Fitting a nanobody to a DksA/TraR zinc finger protein

A surface that mixes oily side chains, charges and exposed backbone poses an awkward problem: a binder must cover the nonpolar parts without stranding polar groups away from water. The target here, a DksA/TraR C4-type zinc finger domain-containing protein from Aeromicrobium, presented such a surface to a nanobody.

Target sequence: MTTELDPAWTAEELSSIRDGLVLAAELLRAELAILDSASAQAVSASTLEVLHDEIDIAEHRAELMQDAVQVENTAAILEQTEHVLARLDLGLYGTCEGCSASIARERLEAFPRATLCMTCVAA

Starting nanobody: QLQLQESGPGLVKPSETLSLTCTVSGGSISLPGSSWSWIRQPPGKGLEWIGHILSSGRAFYNPSLKNRVTISVDTSKNQFSLKLSSVTAADTAVYYCARINENLDELDSRGQGTLVTVSS

Co-folded model of the target and the binder:
């Protein structure tokens, strides 16, 4: 495979990036497991005998919506993380998905999950 | 509801320094996974990314502007700022500040923009 990636990416640098993303994915999966358990407990607490008035019901419903949003956010970050790991395996790390140009090295050093160059992110 | 608002002079003399501030409300500038960006659009041209900064103070710049640009952050005021030195008429543009959610690789907030004209 001949790549148009910045030739300064060494195998050591790519391995370090991969290790960090693998750890991040593990932590995100653990977080999702905790959030799923907390969500199930919140749903159980919504038995009619526990919620006696309209204010209590509204507050409980708001909590369930916040939990669902948090689950969605965490799952989306995990999906992006796994996506980047797959691109590392394919030798595509550092190539913009929007325009196929090289992503600036400085951007990838700060944000290893980046798959778009700044022009495509801003579009 | 994260909101960003640009502020600063709309007219700058050639050779002087363009200075803008972005005020972030509805959320913290210190939120992990965020970068805070300056983008500009000269009249009749496409968007040009200027640079971005993390709440830690680490900044990254478009190489074409690197020698003239400084971006800084003040977490206590929930603000970040742009200084562009030695301006010429080519620096006339609408300037935007924006938030990039780096965990999702997504620009999810942008200010309304402010026109800065470089003129004698």
């Amino acid at each position: 495979m001949t790549t148009e990636l910045d030739p300064a990416w060494t195998a050591e640098e790519l391995s370090s990036i991969r290790d960090g993303l693998v750890l991040a994915a593990e932590l995100l999966r653990a977080e999702l497991a905790i959030l799923d358990s907390a969500s199930a407990q919140a749903v159980s607490a919504s038995t009619l005998e526990v919620l006696h008035d309209e204010i209590d019901i509204a507050e409980h419903r708001a909590e369930l919506m916040q939990d669902a949003v948090q689950v969605e956010n965490t799952a989306a970050i995990l999906e992006q993380t796994e996506h980047v790991l797959a691109r590392l395996d394919l030798g595509l790390y550092g190539t913009c998905e929007g325009c196929s140009a090289s992503i600036a090295r400085e951007r990838l050093e700060a944000f290893p999950r980046a798959t778009l160059c700044m022009t495509c992110v801003a579009a | 509801q994260l909101q960003l608002q640009e502020s600063g002079p709309g007219l700058v003399k050639p050779s002087e320094t363009l200075s803008l501030t972005c005020t972030v409300s509805g959320g913290s500038i210190s939120l992990p996974g965020s970068s805070w960006s300056w983008i500009r659009q000269p009249p009749g041209k496409g968007l040009e990314w200027i640079g971005h900064i993390l709440s830690s103070g680490r900044a990254f710049y478009n190489p074409s502007l690197k020698n003239r640009v400084t971006i800084s952050v003040d977490t206590s005021k929930n603000q970040f700022s742009l200084k562009l030195s030695s301006v010429t008429a080519a620096d006339t543009a609408v300037y935007y500040c924006a938030r990039i959610n780096e965990n999702l690789d997504e620009l999810d907030s942008r200010g309304q923009g402010t026109l800065v004209t470089v003129s004698s």

All structures and outcomes were computed, and no experiment supports these judgments of binding. Numbering runs sequentially along each chain and follows no antibody scheme.

In the starting model, the nanobody's CDR3 loop made many of the contacts. Its Glu102 and Asp105 formed salt bridges with target Arg107, while its Asn103 and Leu104 lay against the helix carrying target Ile77. All three CDR loops met target Phe111, and framework Trp49 rested on target Met118.

The first trial combined the binder mutations Ser35→Ala and Asp105→Glu, and it ranked far lower than the start. Ser35 in CDR1 had touched target Phe111. Asp105, besides its salt bridge, had hydrogen-bonded to target Thr115 and to the backbone of Thr115 and Leu116. Glutamate keeps the charge but may reach too far for that backbone, although the variant gave no reliable pose to check.

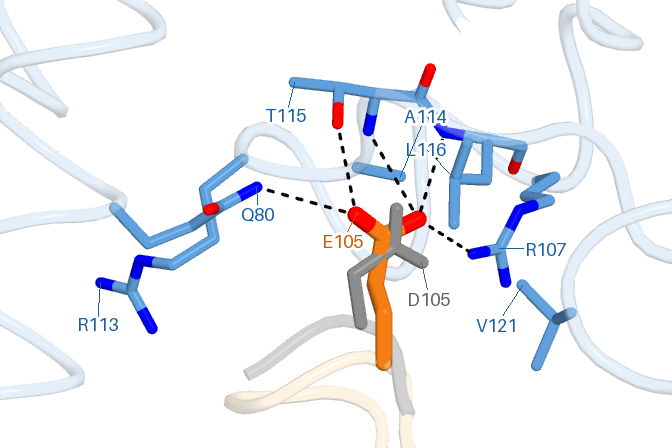
Asp105→Glu near target Arg107, Thr115 and Leu116, with the old side chain gray, the new one orange and target residues blue. Only one of the repeated predictions is pictured each time, with dashes for its possible hydrogen bonds; a bond that most other predictions lack is treated as absent in the text.

With Glu102→Trp and Asp105→Ser, predicted affinity decreased sharply. Both carboxylates that had paired with target Arg107 were gone, and the model could not place the nanobody confidently. Lost charge pairing or tryptophan's bulk beside target Phe111 could have been responsible.

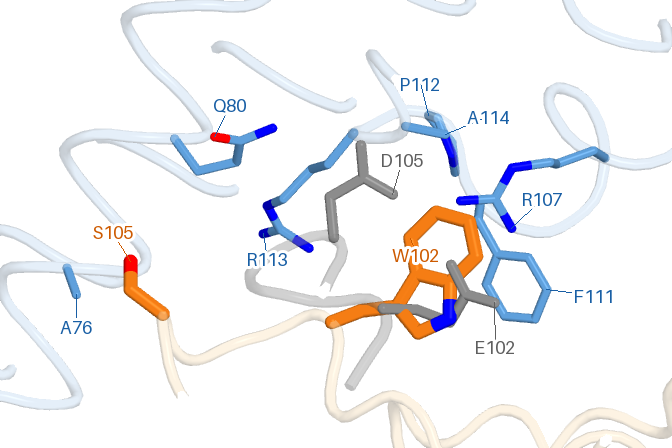
Asp105→Ser and Glu102→Trp, laid onto the earlier design's pose, near target Arg107 and Phe111.

Leu54→Ser with Asp105→Gln was inferior by the score. Serine offered less nonpolar surface where CDR2's Leu54 had met target Phe111, and glutamine could not form a salt bridge. The new contacts were uncertain, and either mutation could have contributed.

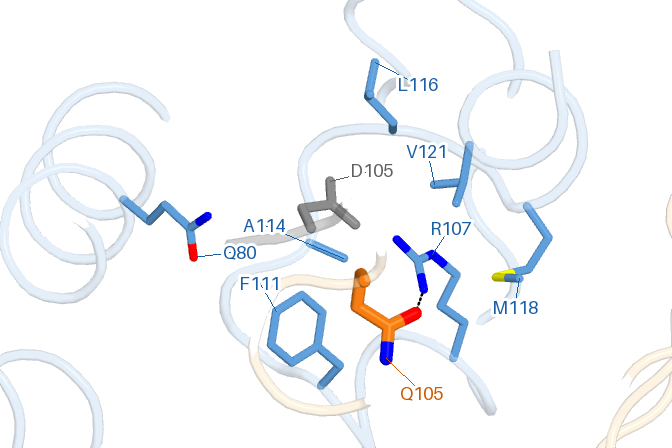
Asp105→Gln among target Arg107, Ala114 and Leu116.

Leu54→Tyr and Leu107→Trp together had a negative predicted effect. The binder's Leu54 had leaned on target Phe111, and its Leu107 on target Val121 and Ala122. Larger aromatic rings may have fitted these spots poorly, though no dependable pose showed how.

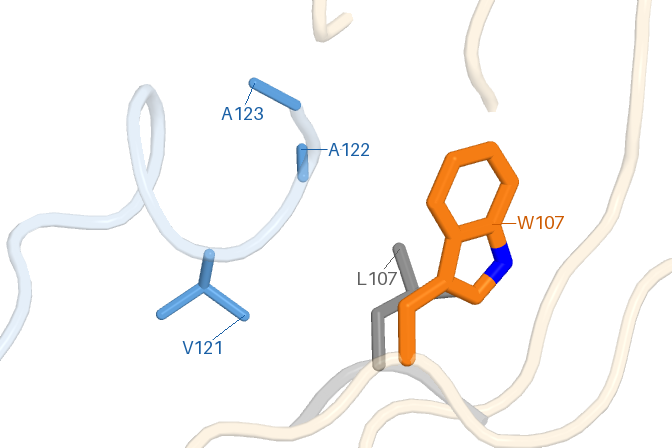
Leu107→Trp beside target Val121, Ala122 and Ala123.

The next trial, His52→Val with Asp105→Phe, ranked much lower. Valine replaced a ring that had touched target Phe111, while phenylalanine put a large side chain incapable of ordinary hydrogen bonds where aspartate had held the target's backbone. That mismatch was a plausible cause, but the binding mode was unresolved.

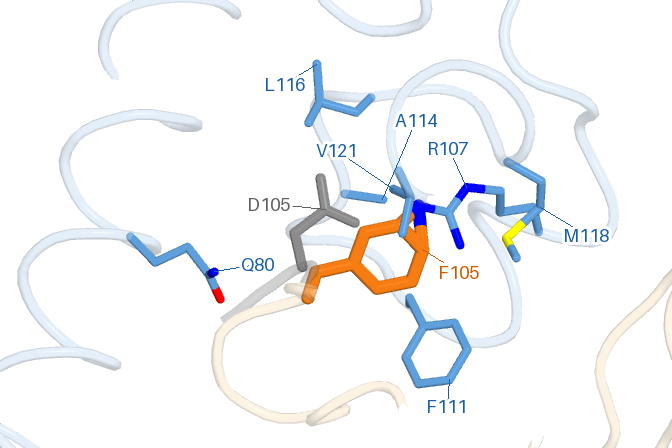
Asp105→Phe with target Arg107, Ala114 and Leu116.

Glu102→Arg plus Leu107→Ile was far inferior by the score. The first mutation turned the acidic partner of target Arg107 into a like charge, and the second reshaped a side chain lying on target Val121 and Ala122. Repulsion seemed the likelier problem, though it was not isolated and the pose was unreliable.

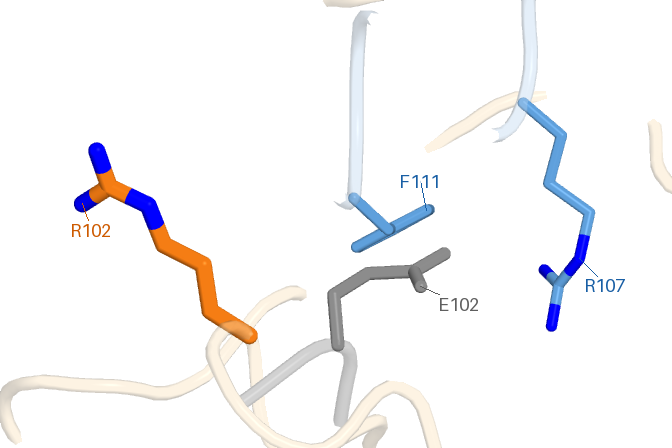
Glu102→Arg next to target Arg107 and Phe111.

Predicted affinity decreased with Ser35→Ala and Glu102→Ala. Both original residues had touched target Phe111, and the new arrangement was uncertain. Since neither alanine added bulk, the result hinted that something removed, perhaps the Glu102 salt bridge, had been useful.

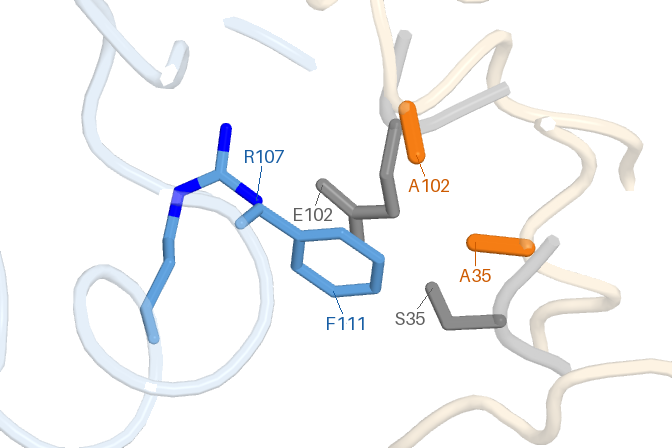
Glu102→Ala and Ser35→Ala near target Arg107 and Phe111.

For Arg58→His with Asp105→Tyr, the predicted effect was strongly negative. The binder's Arg58 had made no lasting contact, so suspicion fell on fitting tyrosine into aspartate's place against the target loop. No trustworthy pose emerged to confirm this.

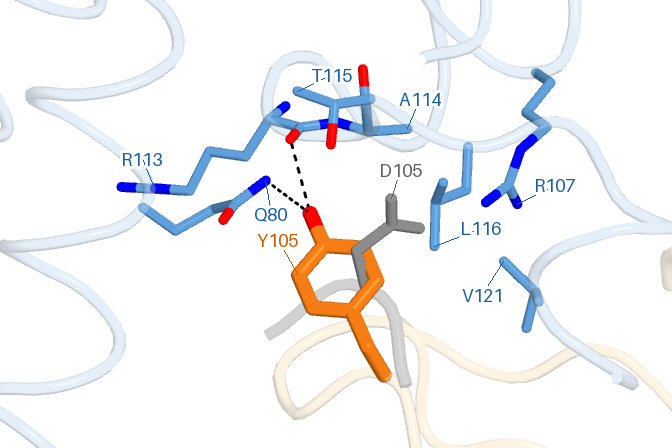
Asp105→Tyr beside target Arg107 and the loop from Arg113 to Leu116.

A double tryptophan trial, Asn103→Trp and Asp105→Trp, ranked far lower, leaving the start as the running best. Two compact polar residues, one on target Ile77 and one on the target loop, had become very bulky. Crowding could explain why the model found no convincing placement.

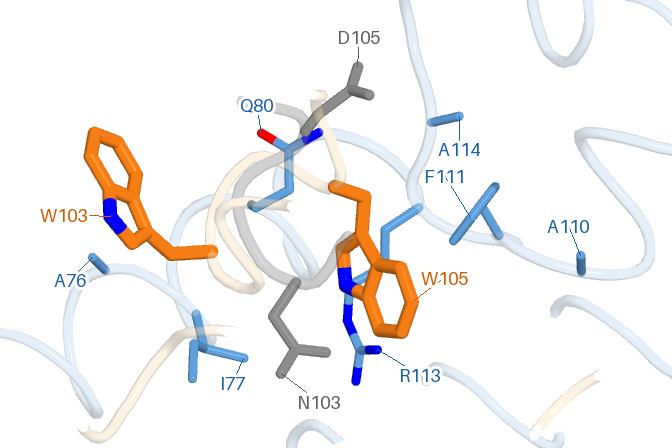
Asp105→Trp and Asn103→Trp with target Ile77, Gln80 and Ala114.

Phe60→Met with Leu104→Ile ranked higher and became the running best. In CDR2, Phe60 had touched target Glu106 and Ala110, whereas the flexible methionine lay against target Glu106 and Arg107. Ile104 kept leucine's contacts with target Ala76 and Ile77. Its branching closer to the backbone may have suited that helix, but the gain belonged to the pair.

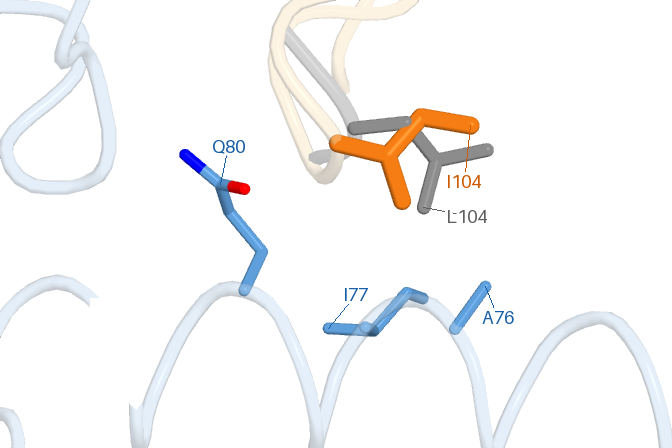
Leu104→Ile against target Ala76, Ile77 and Gln80.

On that design, the binder mutations Leu54→Ile and Glu106→Arg increased predicted affinity, and both were kept. Ile54 still covered target Phe111, and Arg106 only grazed target Val121, as the glutamate had. Shape or overall charge may have mattered, but the contacts did not explain the gain.

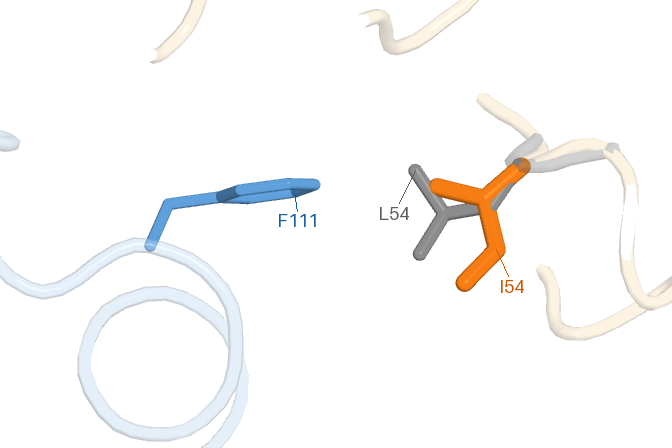
Leu54→Ile at target Phe111.

Ser37→Phe with Arg106→Gly was far inferior to the running best by the score. Neither binder position had made substantial contact, and the variant had no reliable pose. Phenylalanine might have crowded its neighbors, or glycine might have loosened CDR3.

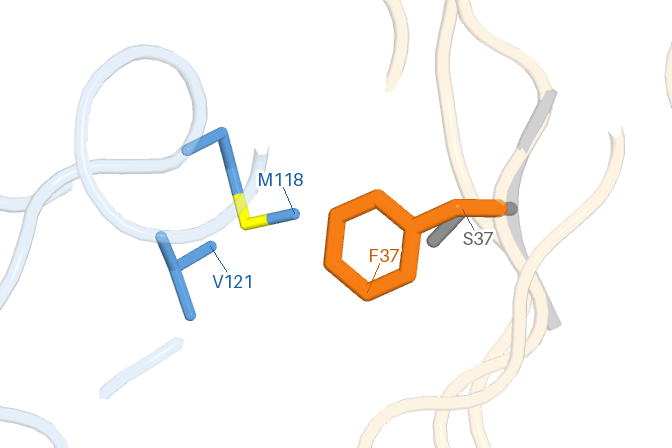
Ser37→Phe, laid onto the earlier design's pose, near target Met118 and Val121.

The predicted effect of Asn103→Glu with Asp105→Ser was positive, and the pair was carried forward. Glu103 stayed against target Ile77. Ser105 retained the hydrogen bonds to the backbone of target Thr115 and Leu116, but gave up the Arg107 salt bridge, the Ala114 contact and the additional bond to Thr115. The binder's Met60 also lost touch with target Arg107.

Serine at 105 had earlier fared badly alongside Glu102→Trp, but here Glu102 remained available to pair with the arginine. This suggested that position 105 needed a small hydrogen-bonding group more than a charge, although the gain itself could have come from Glu103.

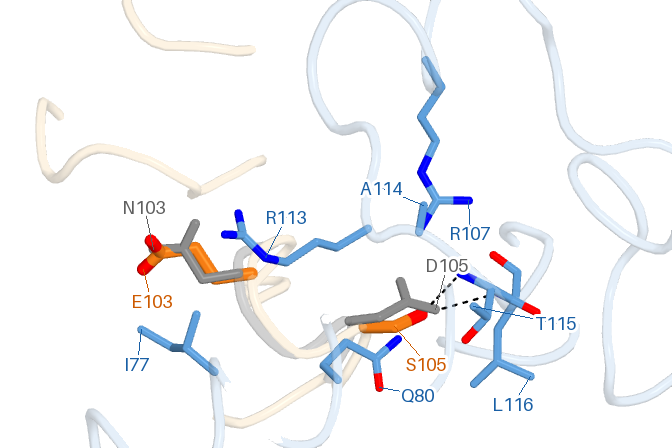
Asp105→Ser and Asn103→Glu with target Ile77, Arg107, Thr115 and Leu116.

Met60→Arg and Ile104→Trp brought a large decrease in predicted affinity. Arginine might in principle have paired with target Glu106, which methionine had touched, but no credible pose supported that. Tryptophan may have been too large for isoleucine's place on target Ala76 and Ile77.

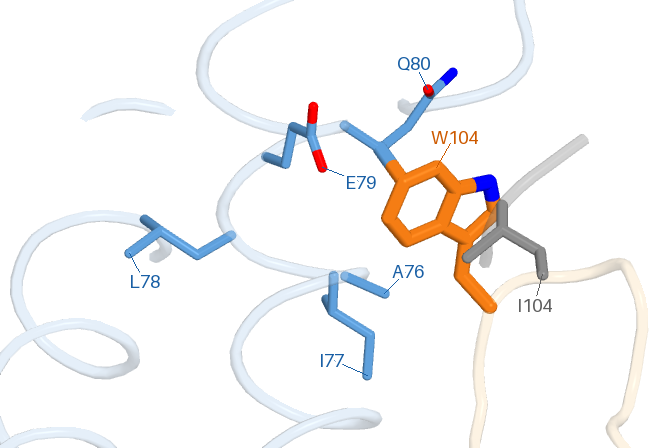
Ile104→Trp along target residues Ala76 to Gln80.

Gly33→Pro with Glu103→Lys ranked much lower. Gly33 had only brushed target Phe111, but proline could have distorted CDR1, while lysine reversed the charge of the residue lying on target Ile77. With the pose uncertain, both explanations stayed open.

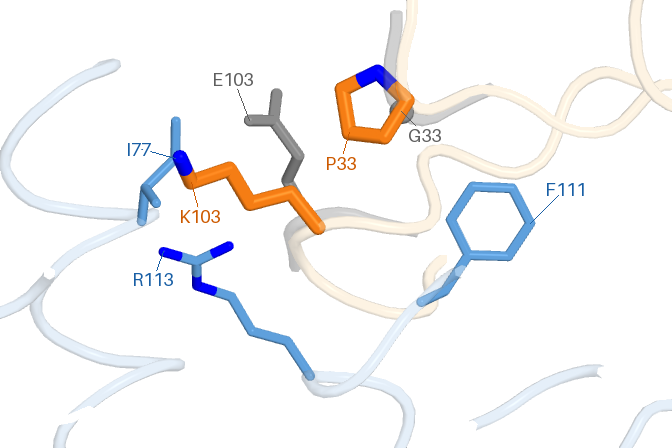
Glu103→Lys and Gly33→Pro, laid onto the earlier design's pose, near target Ile77, Phe111 and Arg113.

Met60→Gly with Leu107→Gln was superior by the score and became the running best. Glycine lost methionine's contact with target Glu106. The binder's Leu107 had rested on target Ala122, whereas glutamine only skimmed Val121 and Ala122. Reduced contact did not explain the improvement, but it implied that these two hydrophobic side chains were dispensable.

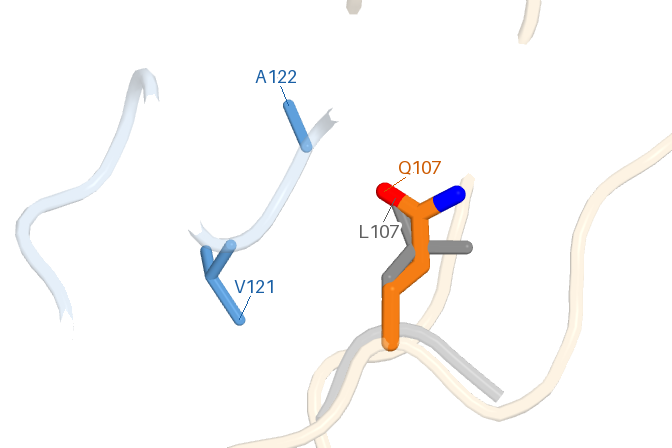
Leu107→Gln beside target Val121 and Ala122.

That design was the best overall, ranking far higher than the start with a confidently predicted interface. It carried Leu54→Ile, Phe60→Gly, Asn103→Glu, Leu104→Ile, Asp105→Ser, Glu106→Arg and Leu107→Gln.

Final nanobody: QLQLQESGPGLVKPSETLSLTCTVSGGSISLPGSSWSWIRQPPGKGLEWIGHIISSGRAGYNPSLKNRVTISVDTSKNQFSLKLSSVTAADTAVYYCARINEEISRQDSRGQGTLVTVSS

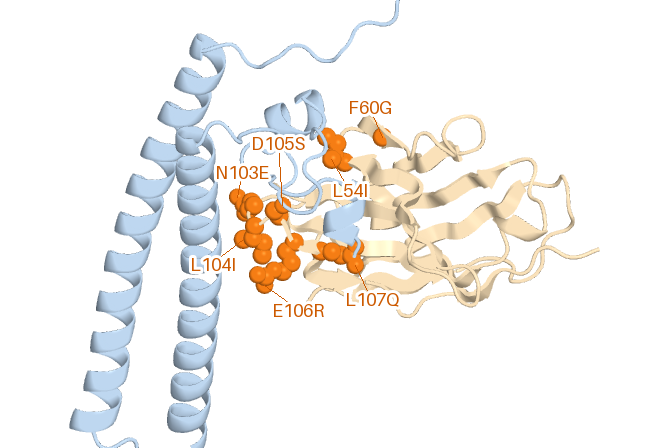
The whole final complex, with the target pale blue, the binder pale orange and side chains that differ from the start as orange spheres.

For this target, the predictions favored two polar anchors in CDR3: an acid at 102 to pair with target Arg107, and a small hydrogen-bonding residue at 105 for the backbone of target Thr115 and Leu116. Around them, they favored medium-sized aliphatic side chains, with Ile54 on target Phe111 and Ile104 on target Ala76 and Ile77, where Glu103 also lay. The binder's Trp49, His52 and Ile100 covered target Met118, Ile100 also reached target Val121, and Ile39 met target Ala122. Binder positions 60 and 107 needed little contact.

The predictions disfavored designs that replaced Glu102, enlarged position 105 beyond aspartate, or brought aromatic bulk to binder positions 37, 54, 103, 104 or 107. The same held for those carrying Lys103, Pro33, Arg60 or Gly106. Because every mutation came with a partner, these preferences were inferences, but together they pointed to compact side chains packed around well-placed polar groups.